The starting design was a 71-residue minibinder that laid two helices against a largely helical, hydrophobic surface of the A2 protein from Jesfedecavirus.

The target sequence, which may be one domain of the protein: MSTQDKKAKVWSEENTALVVAAYKEKLEAEGAAAAADNDFLTSLAKKIGAPSDKSVRGKLAILGVYVKPEVTASLPKGNQLRKEHYLRALSNCLGLDEEVLDSFKNSKVDSLDAVTKAFGVTDVMGSAAKGYTISKVELVQRFMAYHGVDFDDLGEALSEQVA

The starting binder sequence: SSMRRILERKIRILERALKGMEELLEEFKKQFGPDSPLVKIYEEAINIVKEMLEELREQLREEIEKEEKQQ

Co-folded model of the target and the binder:
């Protein structure tokens, strides 16, 4: 069997539909970062006999289904999240200068982590590395989700009023 | 009617979210001070949710009036 024959067998119409459905379900349930997780995509690859998570990611991109997560810098070797990462993530996401949050530099890391999660920031290092500002609509959605309320359950008409 | 019950359910859900948000706001005020930028941003979001709740309550009043006119 040639490499092309093996790839066509792995990416049969049936297997492609399986992978796309599983990816979309994960994307909807947990977001783009979780759906792009290497371990998750490797699990999909194993189900159909694809060689790696890269094969799955590449196919999803060709199909136009792949949603890129936020671009993140590599974590420093041996480092864990620091207070500065949380403060930068918050300032980037909320459109604030970092010096506005200077009073928070004395807070414990656990407290900063809790606040950051309450504001719906799920990728602290990624948000610290890239300036992504959350819109007012998105903030309201994230705050309600933190309290167990899915914005989509409130209906289409209500989502328009937040704008 | 089914529309009235849908609106009542949505109002109850939004009231629960608002209560949780107001409780967390008070915790943020204690931890970071009432003038913290994070507190002010959270307060703005609470005000938006209150506006959504008032819109739902207005829609419910209109739905009740429609039902009374159809009797």
């Amino acid at each position: 069997m040639s490499t092309q024959d093996k790839k066509a067998k792995v990416w049969s119409e049936e297997n492609t539909a399986l992978v796309v459905a599983a990816y979309k379900e994960k994307l909807e349930a947990e977001g783009a970062a979780a759906a792009a997780d290497n371990d998750f995509l490797t699990s999909l690859a194993k189900k159909i006999g694809a060689p790696s998570d890269k094969s799955v990611r590449g196919k999803l991109a060709i199909l136009g289904v792949y949603v890129k997560p936020e671009v993140t810098a590599s974590l420093p070797k041996g480092n864990q999240l620091r207070k500065e990462h949380y403060l930068r993530a918050l300032s980037n996401c909320l459109g604030l200068d970092e010096e506005v949050l200077d009073s928070f530099k004395n807070s414990k890391v656990d407290s900063l982590d809790a606040v950051t999660k309450a504001f719906g920031v799920t990728d602290v290092m990624g948000s610290a590395a890239k300036g992504y500002t959350i819109s007012k609509v998105e903030l309201v959605q994230r705050f309600m989700a933190y309290h167990g309320v899915d914005f989509d359950d409130l209906g289409e008409a209500l989502s328009e009023q937040v704008a | 009617s089914s529309m009235r019950r849908i609106l009542e359910r949505k109002i109850r859900i939004l009231e629960r979210a608002l209560k949780g948000m107001e409780e967390l706001l008070e915790e943020f005020k204690k931890q970071f001070g009432p003038d913290s930028p994070l507190v002010k941003i959270y307060e703005e979001a609470i005000n938006i949710v209150k506006e959504m709740l008032e819109e739902l309550r207005e829609q419910l009043r209109e739905e009740i009036e429609k039902e009374e006119k159809q009797q």

All structures here were computed, and every effect on binding is a judgement drawn from a predicted interface, with nothing measured.

On the binder's first helix, K10, I13 and A17 met target L154 and V149, M21 and L24 lay by target H147, and F28 and F32 reached target F119, F104 and V115. The second helix ran from P37, on target V100, past target F119, F143 and M144 to M52, on target F151 and L158. Polar links included binder Q31 to target S111, Y42 to target H147 and E44 to target K136. This design was the initial template, and a variant replaced the template only by outranking it.

The mutation K to M at position 10, in the first helix, left the ranking essentially unchanged. K10 had rested on target L154 and hydrogen-bonded to its backbone, whereas M10 kept only the nonpolar contact. Elsewhere, binder A17 gained target M144, F32 gained target S111, and F28 traded target F119 for A118. The hydrogen bond seemed dispensable, but the template kept K10.

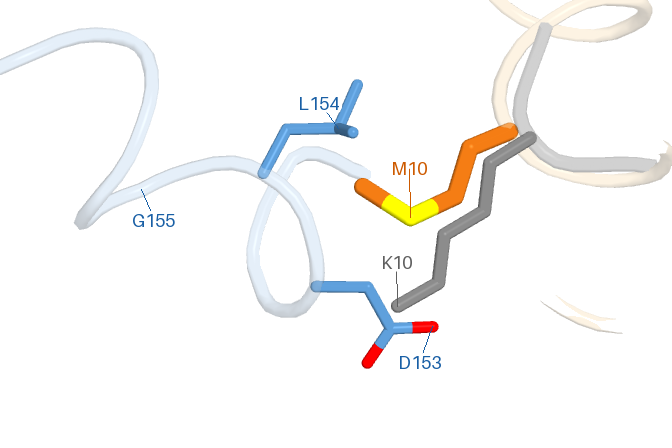
K to M at position 10 beside target D153, L154 and G155, with the old side chain gray, the new one orange and target residues blue. Only one of the repeated predictions is pictured each time, with dashes for its possible hydrogen bonds; the text goes by what most predictions agree on, which may be fewer bonds.

Changing P to W at position 37 was computed to be unfavorable. Proline had sat against target V100 at the start of the second helix, a place that suits its rigid ring. The variant could not be placed reliably on the target, but the large indole may have been too much for this site.

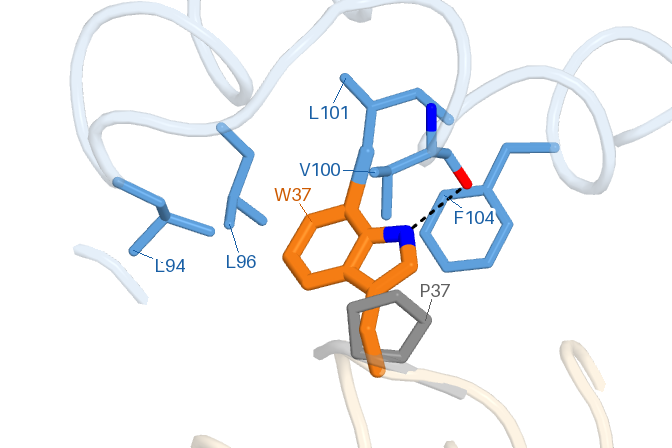
P to W at position 37, with target L94, L96, V100, L101 and F104.

With Y to F at position 42, the binder ranked far worse. Y42, in the second helix, had lain against target F119 and F143 while hydrogen-bonding to target H147. No dependable binding mode emerged. Since phenylalanine lacks only the hydroxyl, the link to H147 was probably important.

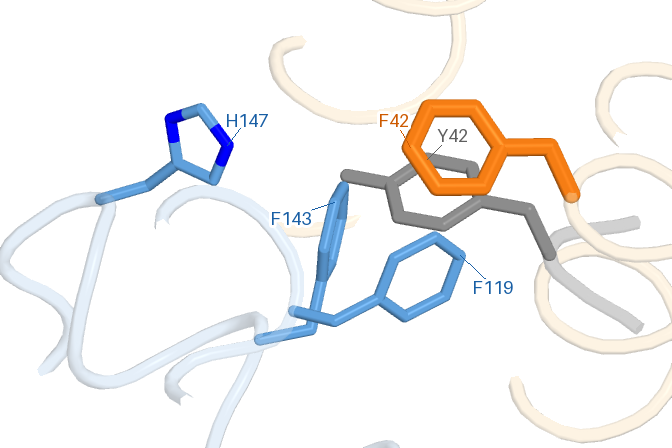
Y to F at position 42, with target F119, F143 and H147.

The variant with L to A at position 24 was inferior by the score. Leucine had extended from the first helix to target Y146 and H147. The new arrangement was uncertain, though a methyl group would be expected to cover much less of those rings.

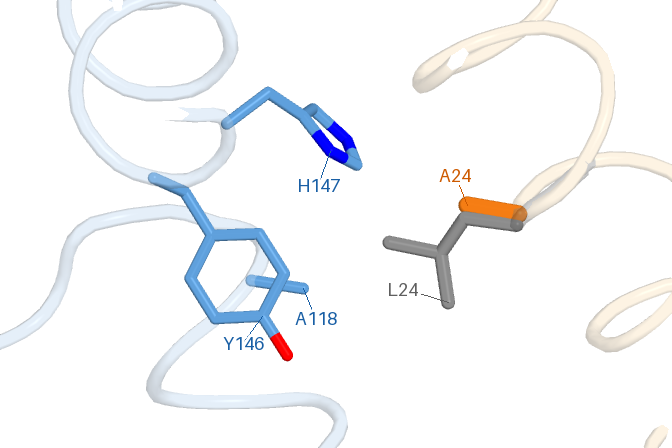
L to A at position 24, with target A118, Y146 and H147.

Mutating A to Y at position 17 was predicted to make binding far weaker. The small alanine had tucked against V149 in a target loop. The model gave no trustworthy placement, and a phenol ring plausibly needed more room than this close approach allowed.

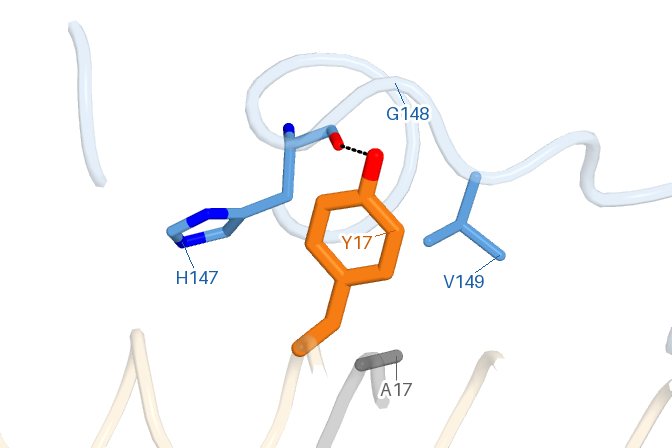
A to Y at position 17, with target H147, G148 and V149.

A to F at position 17 ranked worse, though by less than tyrosine had. Again the complex was poorly defined. Both rings fared worse than the alanine next to target V149, suggesting that bulk was the shared problem and that the hydroxyl added a further cost.

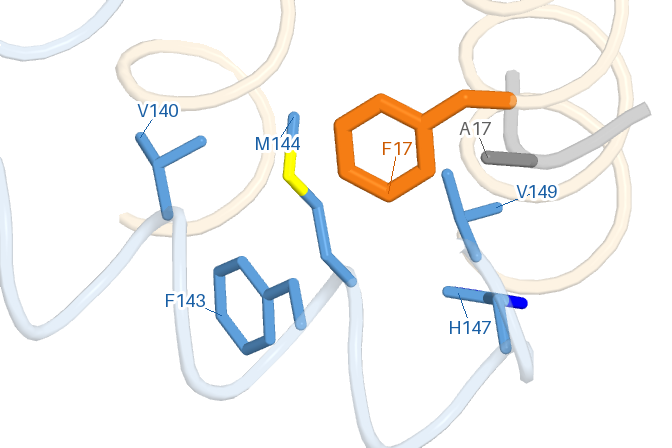
A to F at position 17, with target V140, F143, M144, H147 and V149.

L to N at position 24 proved far inferior by the score. It put a short, polar amide where leucine had met target Y146 and H147, and the docking became unreliable. Asparagine also favors helices less than alanine does, which might explain the larger drop.

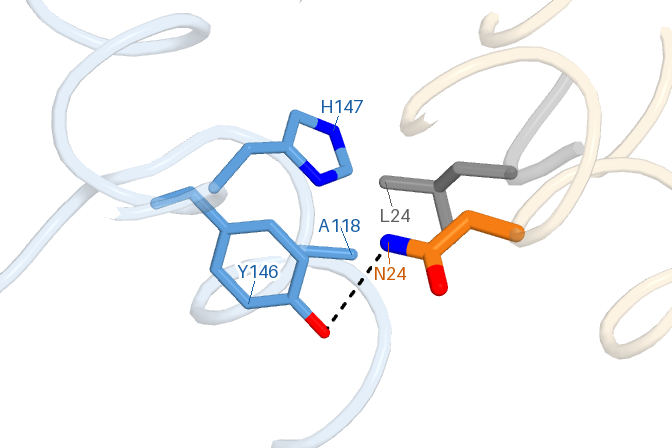
L to N at position 24, with target A118, Y146 and H147.

The variant carrying G to S at position 20 was predicted to bind more weakly. This first-helix glycine had only grazed target H147, and the variant's contacts could not be established. Even a small polar side chain may have crowded the histidine.

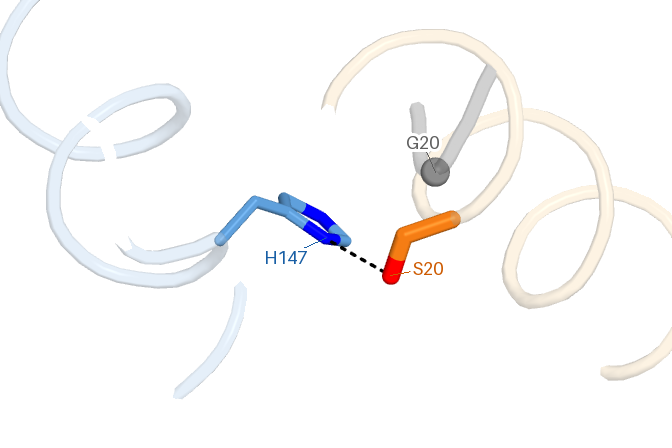
G to S at position 20, with target H147.

Replacing L with K at position 24 was computed to be unfavorable and left the binder's placement in doubt. Lysine had the length to reach target Y146 and H147, but it was charged and unbranched. Taken with alanine and asparagine, this suggested a preference for a substantial, uncharged, nonpolar side chain, so L24 stayed.

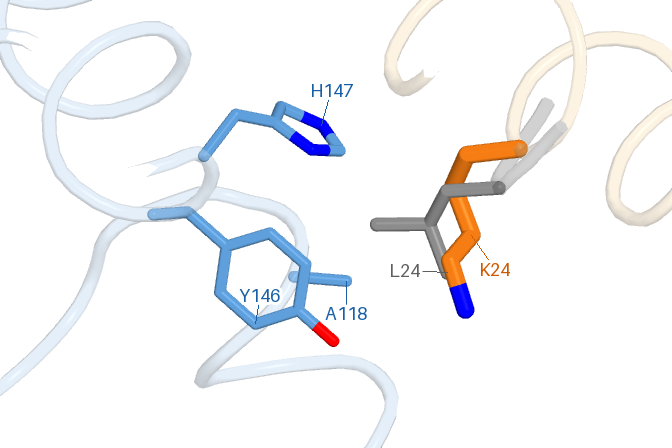
L to K at position 24, with target A118, Y146 and H147.

K to N at position 10 ranked worse than the template. No well-defined complex replaced the one in which lysine had contacted target L154. Because methionine had been tolerated, the likely loss was the long nonpolar stretch that it shares with lysine and that asparagine lacks.

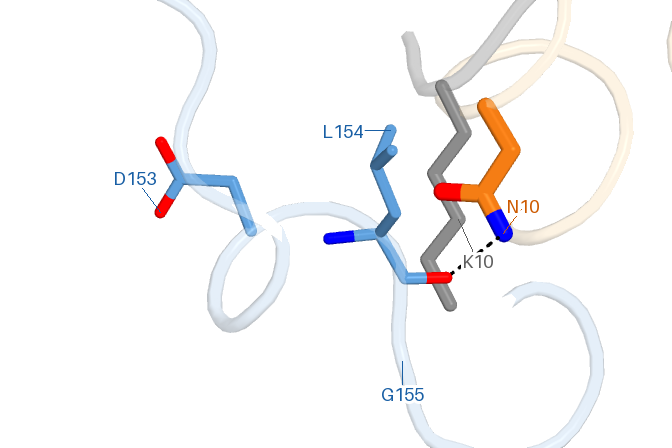
K to N at position 10, with target D153, L154 and G155.

For Y to D at position 42, predicted binding was far weaker, with no credible docking. Aspartate removed the ring that had met target F119 and F143 and brought a negative charge to that hydrophobic patch. It was probably also too short to reach target H147.

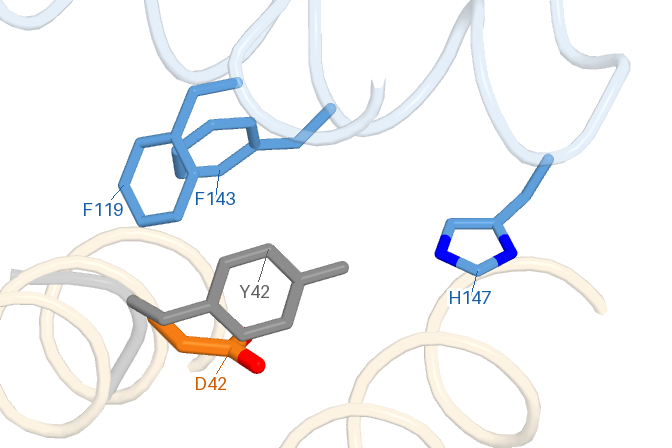
Y to D at position 42, laid onto the template's pose, with target F119, F143 and H147.

Exchanging V for M at position 49 gave a variant inferior by the score. Valine had pressed against target M144 from the second helix. Methionine was also nonpolar, so its length and flexibility may have been the difficulty, although the structure was too uncertain to show this.

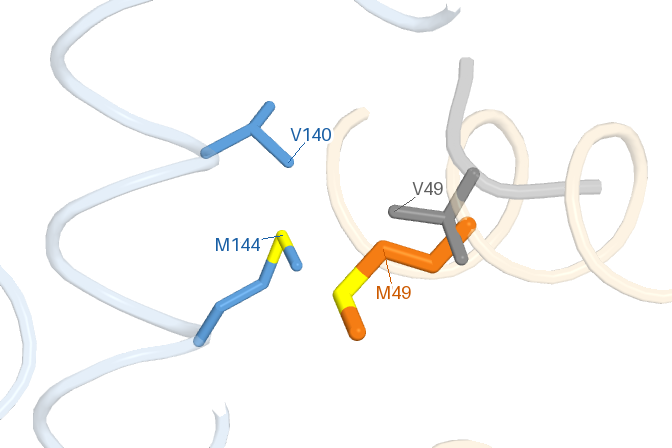
V to M at position 49, with target V140 and M144.

The mutation L to K at position 14 was predicted to weaken binding. This first-helix leucine had only brushed target M144 and L154, and the variant had no convincing fit. A charge may have been unwelcome near those nonpolar residues, or may have disturbed packing between the binder's helices.

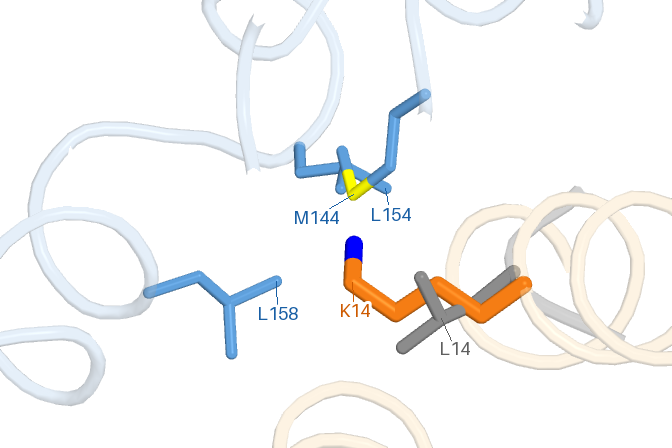
L to K at position 14, laid onto the template's pose, with target M144, L154 and L158.

With R to H at position 9, the variant ranked better. Neither side chain made a persistent contact with the target from this spot on the first helix, so the contacts did not explain the gain. H9 was carried forward in the new template.

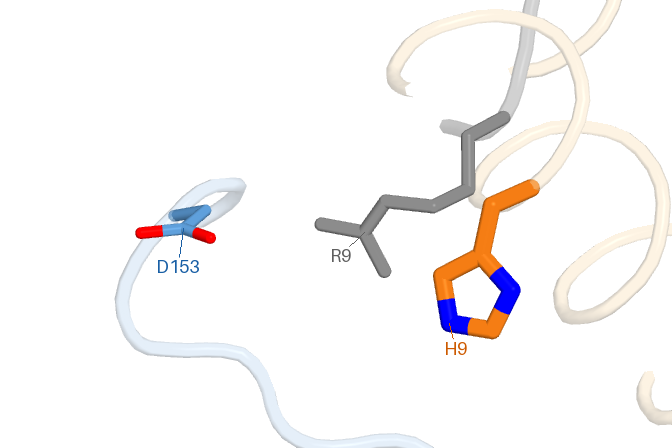
R to H at position 9, with target D153.

On that template, A to L at position 45 was far superior by the score. Alanine had touched only target F143, while leucine reached from the second helix to both F143 and F119, apparently filling spare hydrophobic space. The first helix adjusted too: binder K10 and I13 gained target F151 and L14 gained target V149, while L24 lost target Y146 and F28 lost target F119. L45 joined H9 in the template.

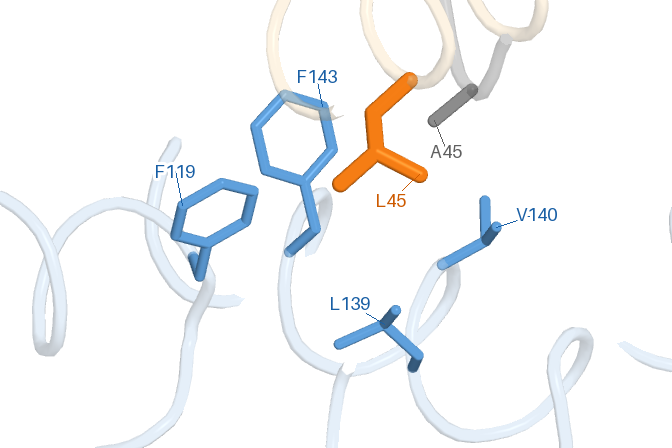
A to L at position 45, with target F119, L139, V140 and F143.

Y to R at position 42 ranked worse than this updated template. Like tyrosine, arginine lay against target F119 and F143 and hydrogen-bonded to target H147, but it swapped packing on target A118 for a hydrogen bond to that residue's backbone. Binder M21, F28 and I46 gained target M144, F119 and F143 respectively, while L14, F28 and F32 lost target F151, A114 and S111. Together with the phenylalanine and aspartate variants, this suggested that the site preferred both a neutral ring and a hydrogen-bonding tip. The template kept Y42.

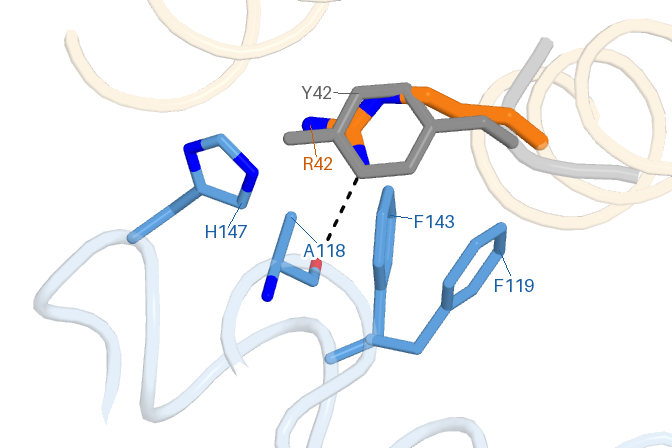
Y to R at position 42, with target A118, F119, F143 and H147.

The best design overall carried R to H at position 9 and A to L at position 45. It ranked far better than the start, and its interface was predicted with confidence.

The final binder sequence: SSMRRILEHKIRILERALKGMEELLEEFKKQFGPDSPLVKIYEELINIVKEMLEELREQLREEIEKEEKQQ

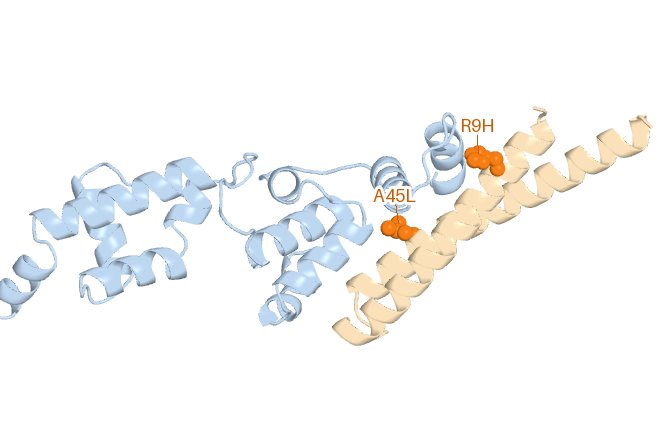
The whole final complex, with the target pale blue, the binder pale orange and the side chains that differ from the start as orange spheres.

The predictions favored a binder centered on target F119 and F143, with leucine at position 45 spanning both rings and tyrosine at 42 adding a hydrogen bond to target H147. On one side, binder F28, F32, P37, L38 and I41 covered the nonpolar surface around target L94, V100, F104 and V115. On the other, I13, L14, I48, V49 and M52 covered target V140, M144, V149, F151 and L158. In the final model, binder K10 and E44 formed salt bridges with target D153 and K136, and Q31 and E51 hydrogen-bonded to target S111 and Q161.

The computed preferences were for a long side chain at binder position 10, small residues at 17 and 20, and compact ones at 37 and 49. Leucine was favored at 14 and at 24, though the latter was tested before it lost contact with target Y146. Histidine was favored at 9 for reasons that remained unclear. The predictions argued against aromatic bulk at 17 or 37, lysine at 14, small or polar residues at 24, and giving up either the ring or the hydroxyl of Y42.